The target is a C-type lectin domain-containing protein from barramundi, Lates calcarifer. Its site combines a helix face, neighbouring strands and loops, with hydrophobic side chains flanked by charged ones.

Target sequence: QDKSLSVNLTKTSFCPADWIRFNISCYLISTSKKSWDDSKQFCENEKAHLVIVSGTEEQRFLSSLGHNIWIGLNDKEKENVWKWVDGTEVTTTYWKNNQPDNGGSKGSTGEDCVHITDMSDLNNWNDLRCNDKLYFICEKILK

Starting sequence of the 89-residue minibinder: MSEEEKFKELYKIIIKLAKKNAKKLIKELKKKFPDSEFEVNPFAVFLRIIAKIIEKLKNSDDEDDKALAGFLNKEVPEIIKELRELAKQ

Backbone model:
């Protein structure tokens, strides 16, 4: 019965059937909510990573897919030093409302993880407690 | 009616909606990103829809709804696993 879903699930697709292709990357939108750390581990188990936003087109695409989605940015190692899950520091950012503010707009110790919020603006990143449970997006490049 | 029978009926409705929404999403993506390559399988949309339904069922006061949510949470990962195995063939 369950296998009847195969009508449009071709083996010739660039990405796995449950993933969405955008340019050279495949994206998985999670079906459950998880903490940031559990989301990261889930993506790694899929041989992927929590999404890394490398440019404006990717940011626009990700923003079009959903709301309150974990992305792979955090400052857990050192407060206010924002790094992607691959260890690289962020360069171009899309923070909402000029977040994070110098002098403490992040206000709360423990808001070390970043999500795309439910806003139409391209600048829609917000820091949130890593233990909050959100949907998330995994990304991988298939070669 | 068993949870499996409820799922079979829900599947028919959701897959039809998933196909419609996948076409709509592809159309919108082509409009927003005319020079980009993208693929949207209806099954990816199906999974998003069923995730929203599971959330609603979990929050219901109806014990039958909660039982269905539990069944779906168990069933969806198995469906994904099977589809990925078929895609490798």
């Amino acid at each position: 019965q369950d296998k009847s879903l195969s009508v449009n699930l071709t083996k010739t697709s660039f990405c796995p059937a449950d993933w969405i292709r955008f340019n050279i990357s495949c994206y998985l939108i999670s079906t459950s909510k998880k903490s940031w750390d559990d989301s990261k581990q889930f993506c790694e188990n899929e041989k992927a990573h929590l999404v890394i936003v490398s440019g404006t087109e990717e940011q626009r695409f990700l923003s079009s897919l959903g709301h309150n989605i974990w992305i792979g940015l955090n400052d857990k190692e050192k407060e206010n030093v924002w790094k992607w899950v691959d260890g690289t520091e962020v360069t171009t950012t899309y923070w909402k409302n000029n977040q994070p503010d110098n002098g403490g707009s992040k206000g709360s110790t423990g808001e070390d993880c970043v999500h795309i919020t439910d806003m139409s603006d391209l600048n829609n990143w917000n820091d949130l407690r890593c233990n909050d449970k959100l949907y998330f997006i995994c990304e991988k490049i298939l070669k | 009616m068993s949870e499996e029978e409820k799922f079979k009926e829900l599947y028919k409705i959701i897959i039809k909606l998933a196909k419609k929404n996948a076409k709509k999403l592809i159309k919108e993506l082509k409009k927003k990103f005319p020079d980009s390559e993208f693929e949207v399988n209806p099954f990816a949309v199906f999974l998003r829809i069923i995730a929203k339904i599971i959330e609603k069922l979990k929050n219901s006061d109806d014990e039958d709804d909660k039982a269905l949510a539990g069944f779906l949470n168990k069933e969806v990962p198995e469906i994904i696993k099977e589809l990925r195995e078929l895609a490798k063939q």

Every structure and binding effect here is computed rather than measured. Initially, binder Leu29 and Phe33 cover target Phe61, while binder Glu37 and Glu39 form backbone hydrogen bonds with target Asn23 and Arg21, respectively. Each design is made from the template, meaning the best design so far.

Given Glu39Tyr and Arg48Tyr, predicted binding drops sharply. In the template, Glu39 forms a salt bridge with target Arg21, and Arg48 hydrogen-bonds to the backbone of target Leu65. Tyrosine cannot supply that salt bridge, but the variant has no reliable pose, and either mutation could be responsible.

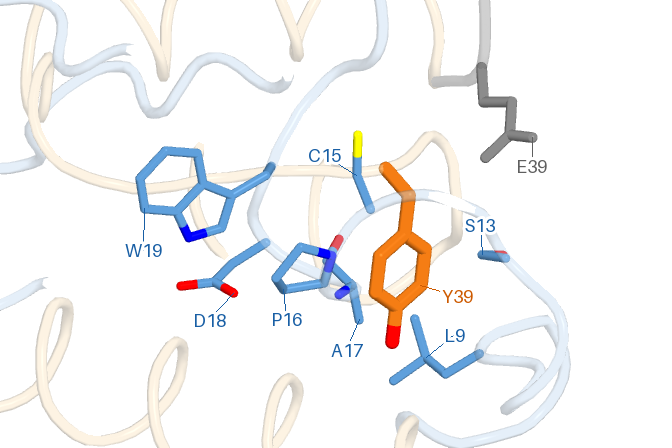
Glu39Tyr overlaid on the template's pose, with the old side chain gray, the new one orange, and target residues including Asp18 and Trp19 blue. Here and below, any dashes link polar atoms that lie close in one sampled model; the text follows the consensus of the predictions, so the two can differ.

With Glu55Asp and Glu78Lys, modelled binding comes out stronger than for the template. Glu55, on the second helix, only grazes target Tyr135, whereas the shorter aspartate forms a salt bridge with target Lys33. That may explain the gain, since position 78 makes no lasting contact either way, though the mutations are not separated. Both carry forward.

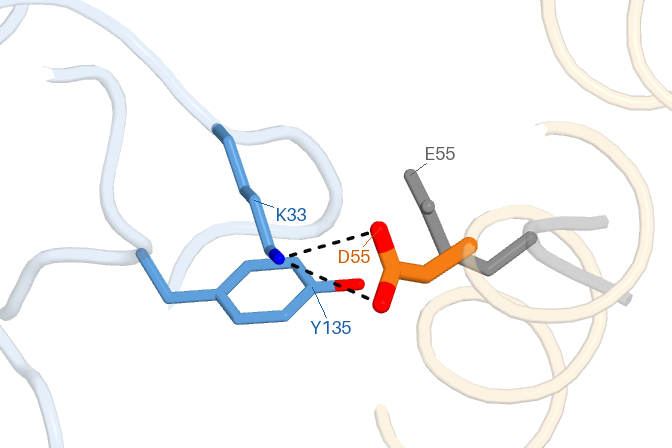
Glu55Asp beside target Lys33 and Tyr135.

Phe33Trp, Glu39Pro, Ala51Gly and Val76Glu versus the template gives a large predicted advantage to the template. The variant cannot be placed with confidence. Proline lacks the amide hydrogen for backbone pairing with target Arg21, and the other mutations alter side chains resting against target Phe22, Thr31 and Tyr135, so several causes are plausible.

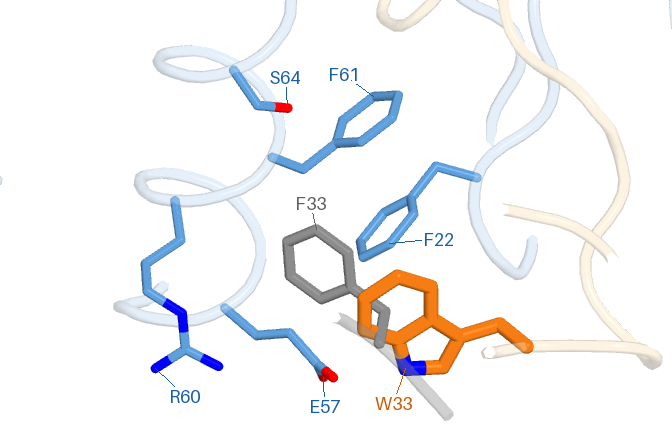
Phe33Trp overlaid on the template's pose near target Phe22, Arg60 and Phe61.

The thing to know about Glu37Lys, Phe38Leu, Arg48His and Ile79Gln is that together they strengthen the predicted interaction. His48 keeps arginine's contact with target Ile29, adds Tyr135, and hydrogen-bonds to the backbone of Ser30 instead of Leu65. Lys37 trades a salt bridge with target Arg21 for a like-charge approach but preserves the hydrogen bonds to Asn23. Leu38 largely gives up contact with target Phe22, and Gln79 makes no steady contact. Binder Leu29 and Lys32 also pick up target Ser64. All four mutations enter the template.

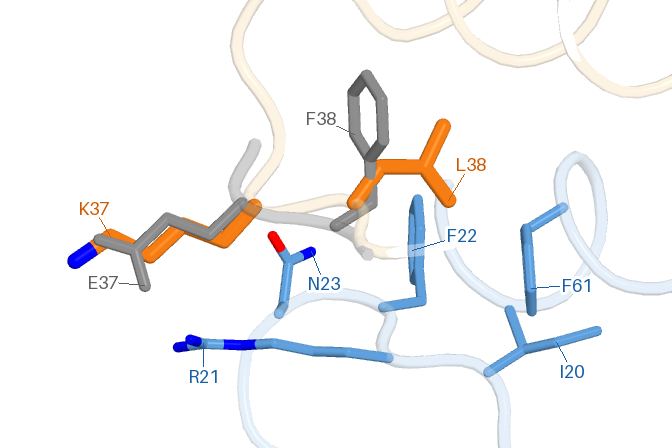
Glu37Lys and Phe38Leu beside target Arg21, Phe22 and Asn23.

Given Phe33His, Lys37Trp, Glu39Tyr and Lys52Ile, computed binding falls steeply. No dependable pose emerges. A more polar ring against target Phe22 and Phe61, and loss of the acid facing target Arg21, are both possible costs.

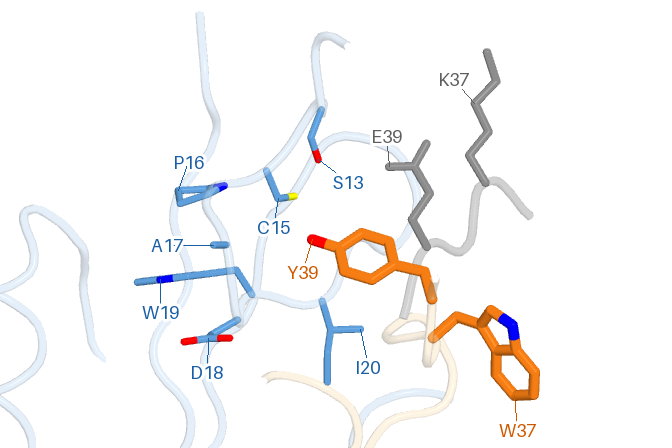
Lys37Trp and Glu39Tyr overlaid on the template's pose, with target Asp18, Trp19 and Ile20.

With Leu38Glu, predicted binding comes out weaker than for the template. Leucine lies loosely beside target Ile20, Arg21, Phe22 and Phe61, whereas glutamate just brushes target Ser32 in a different binder pose. That largely hydrophobic neighbourhood probably disfavors a carboxylate.

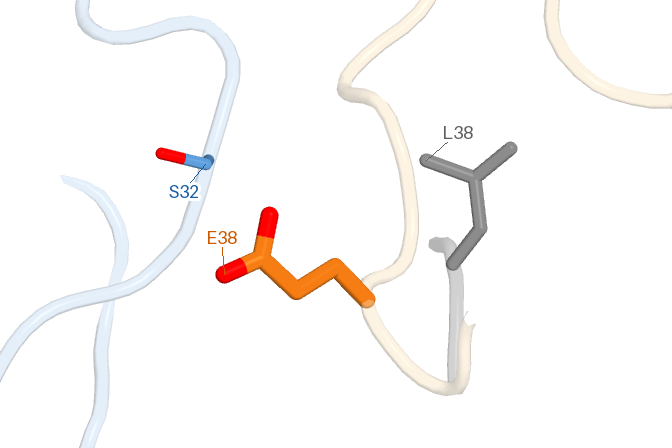
Leu38Glu near target Ser32, with the old binder overlaid on the new pose.

Setting Asn41Lys against the template, the predicted advantage goes to the variant. Asn41 rests against target Asp18, while lysine has no persistent partner. Nearby, binder Phe43, Ala44 and Leu47 gain contacts with target Asp18, Ile20 and Thr31, respectively, so the benefit may come indirectly from a better-seated second helix. Lys41 is kept.

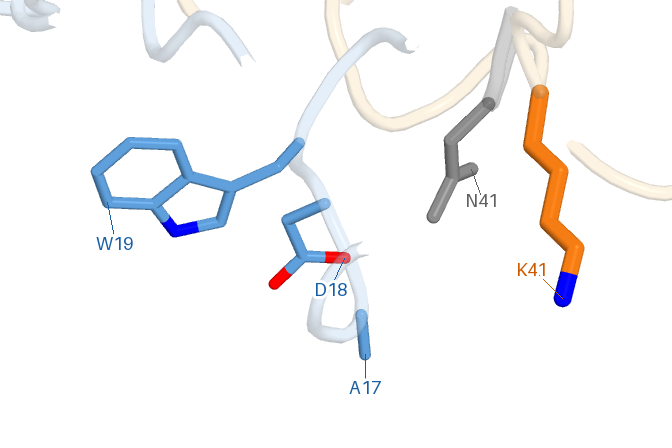
Asn41Lys beside target Ala17, Asp18 and Trp19.

What matters about Asp55Ser is that it weakens the modelled interaction. The template's aspartate has both a salt bridge to target Lys33 and a hydrogen bond to Tyr135, and serine scarcely reaches either. Since glutamate also made little contact here, both charge and length appear to count.

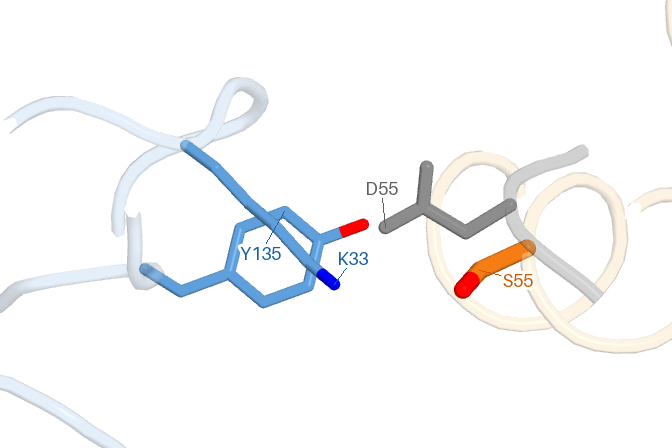
Asp55Ser beside target Lys33 and Tyr135.

Given Leu29Gln, Lys37Leu, Val45Ala and Leu47Val, expected binding drops a long way. The template's Leu29 lies against target Phe61 and Ser64, and its Leu47 against target Thr31. Making one polar and shortening the other could loosen both helices, though the variant's placement is too uncertain to tell.

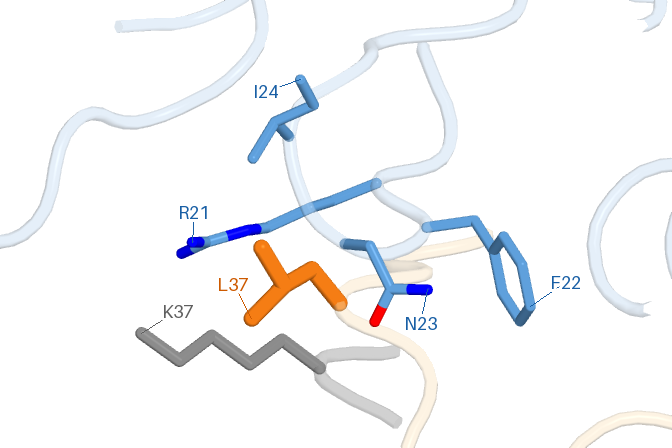
Lys37Leu overlaid on the template's pose near target Arg21, Phe22 and Asn23.

With Phe33Ser and Lys37His, computed binding comes out far weaker than for the template. There is no trustworthy pose to inspect. Serine cannot cover target Phe22, Arg60 and Phe61 as the phenyl ring does, a likely cost, but His37 may contribute too.

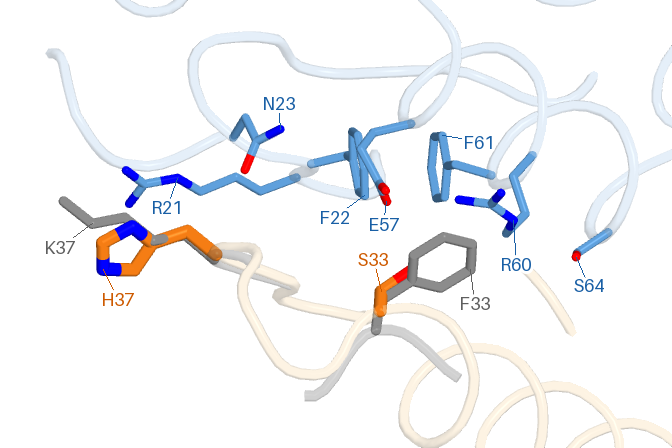
Lys37His and Phe33Ser with target Arg21, Phe22, Asn23 and Phe61.

Phe33Gln, Ser36Tyr, Asp55Glu and Arg84Glu versus the template goes heavily to the template in the prediction. The variant's pose is unresolved. Two residues touching target Phe22 change along with the partner of target Lys33, and Glu84 puts an acid where arginine paired with target Asp18. Any of these could hurt.

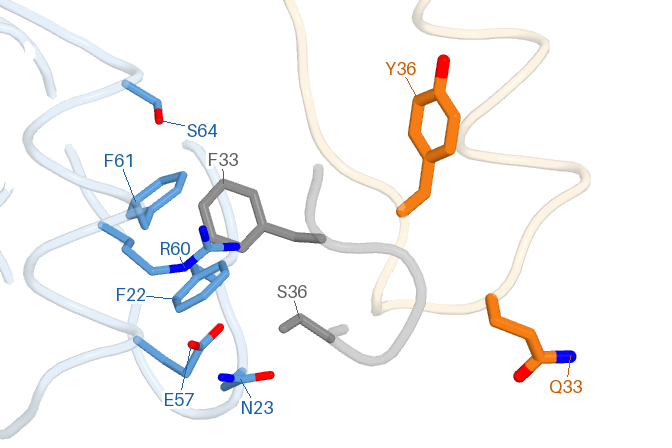
Phe33Gln and Ser36Tyr overlaid on the template's pose near target Phe22, Asn23 and Phe61.

The point about Lys37Tyr and Arg84Ile is that together they greatly weaken the predicted interaction. Tyrosine removes the like charge beside target Arg21 but adds bulk, while isoleucine cannot form the salt bridge to target Asp18. With no credible pose, their shares remain unclear.

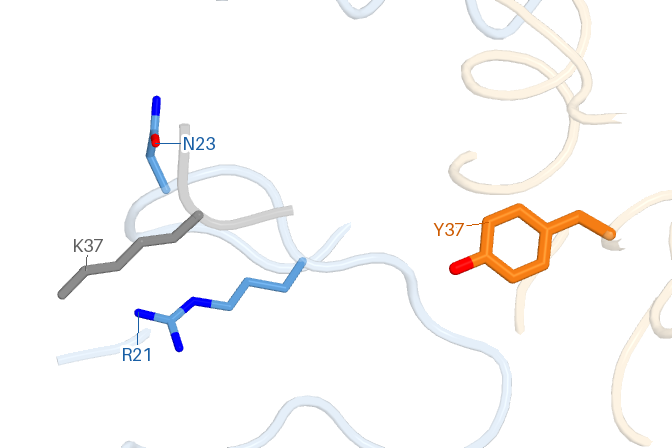
Lys37Tyr overlaid on the template's pose near target Arg21 and Asn23.

Given Leu38Phe and Lys56Glu, modelled binding drops markedly. The restored phenylalanine gains contact with target Ile20 and Phe61, yet binder Leu29, Leu47 and Ala51 lose their packing against target Phe61, Thr31 and Tyr135, respectively. The ring may displace its neighbours, although the charge reversal at 56 could matter even without steady contact.

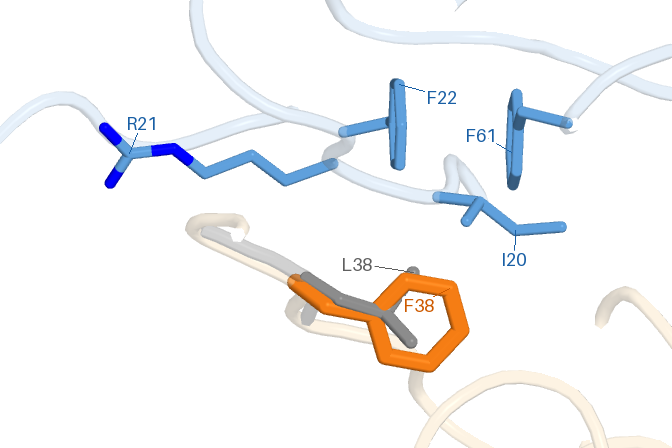
Leu38Phe beside target Ile20, Phe22 and Phe61.

With His48Arg, predicted binding comes out much weaker than for the template. Histidine fits against target Ile29 and Tyr135 while bonding to the Ser30 backbone, and the reversion leaves no convincing pose. Earlier designs did dock with arginine, so the compact ring seems especially important in the interface as it now sits.

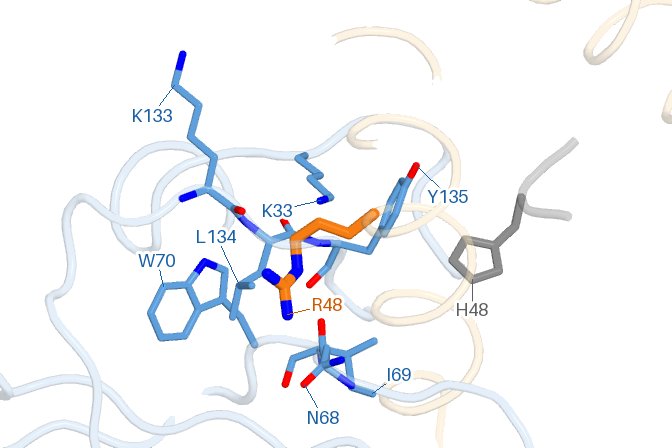
His48Arg overlaid on the template's pose, with target Lys33, Trp70 and Tyr135.

Comparing Leu25Glu, Leu38Ala, Glu39Lys and Leu47Asp with the template, the computed advantage lies overwhelmingly with the template. The variant finds no well-defined placement. Lys39 would face the like charge of target Arg21, and acids replace leucines near target Leu65 and Thr31, all plausibly unfavorable.

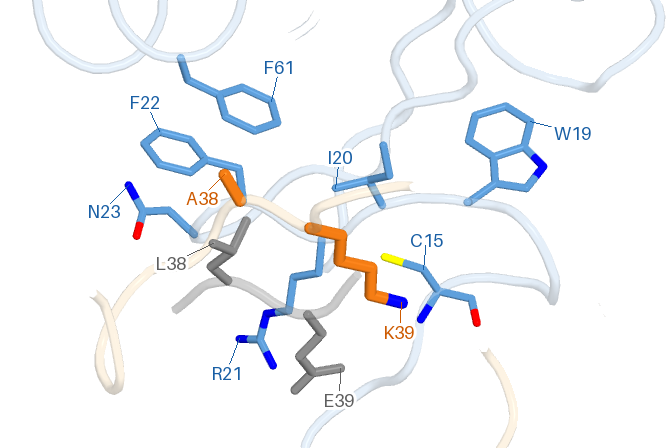
Glu39Lys and Leu38Ala overlaid on the template's pose near target Ile20, Arg21 and Phe22.

The thing to know about Ala51Leu is that it severely weakens the predicted interaction. Leucine still touches target Thr31 and Tyr135, but the hydrogen bond from its backbone to Tyr135 disappears. Binder Lys52 gains a hydrogen bond to target His67, while binder Leu29 leaves target Phe61 and Ser64. The extra bulk probably levers the binder out of position.

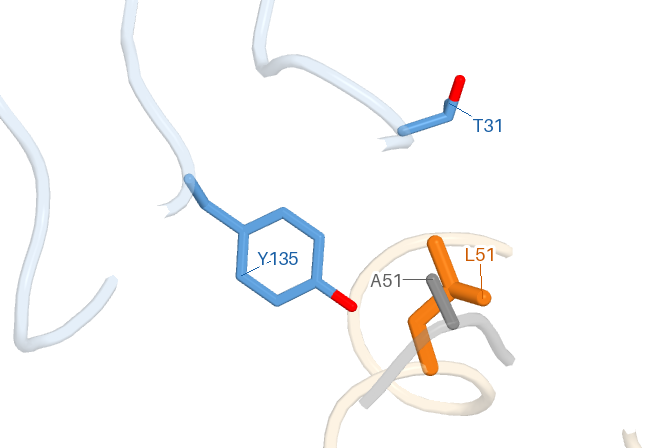
Ala51Leu beside target Thr31 and Tyr135.

The best design overall is the one that introduced Asn41Lys, which also carries Glu37Lys, Phe38Leu, Arg48His, Glu55Asp, Glu78Lys and Ile79Gln. It is predicted to bind far better than the start, with a confidently modelled interface.

Final sequence: MSEEEKFKELYKIIIKLAKKNAKKLIKELKKKFPDSKLEVKPFAVFLHIIAKIIDKLKNSDDEDDKALAGFLNKEVPKQIKELRELAKQ

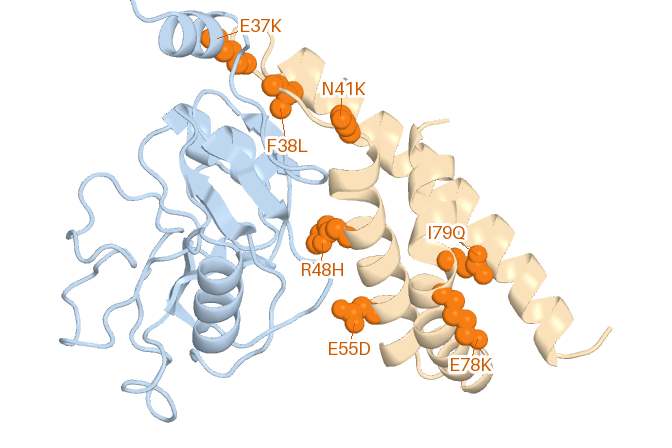
The final complex, with the target pale blue, the binder pale orange, and side chains that differ from the start as orange spheres.

The predictions favor a binder that covers target Phe22 and Phe61 with hydrophobic side chains, here Leu29 and Phe33, and pairs its loop backbone at 37 and 39 with target Asn23 and Arg21. Along the second helix, they favor a compact histidine at 48, a small alanine at 51 and a short acid at 55, all gathered around target Tyr135, with the acid also reaching target Lys33. Single mutations support those three choices, as well as lysine over asparagine at 41 and leucine over glutamate at 38.

The evidence for binder Leu29, Phe33 and Leu47, and for the salt bridges from Glu39 to target Arg21 and from Arg84 to target Asp18, is less direct, because these residues change only alongside others. Still, every design that replaces one is predicted to fare far worse. The clearest things to avoid are bulk at 51, arginine at 48, an acid at 38 and loss of the carboxylate at 55.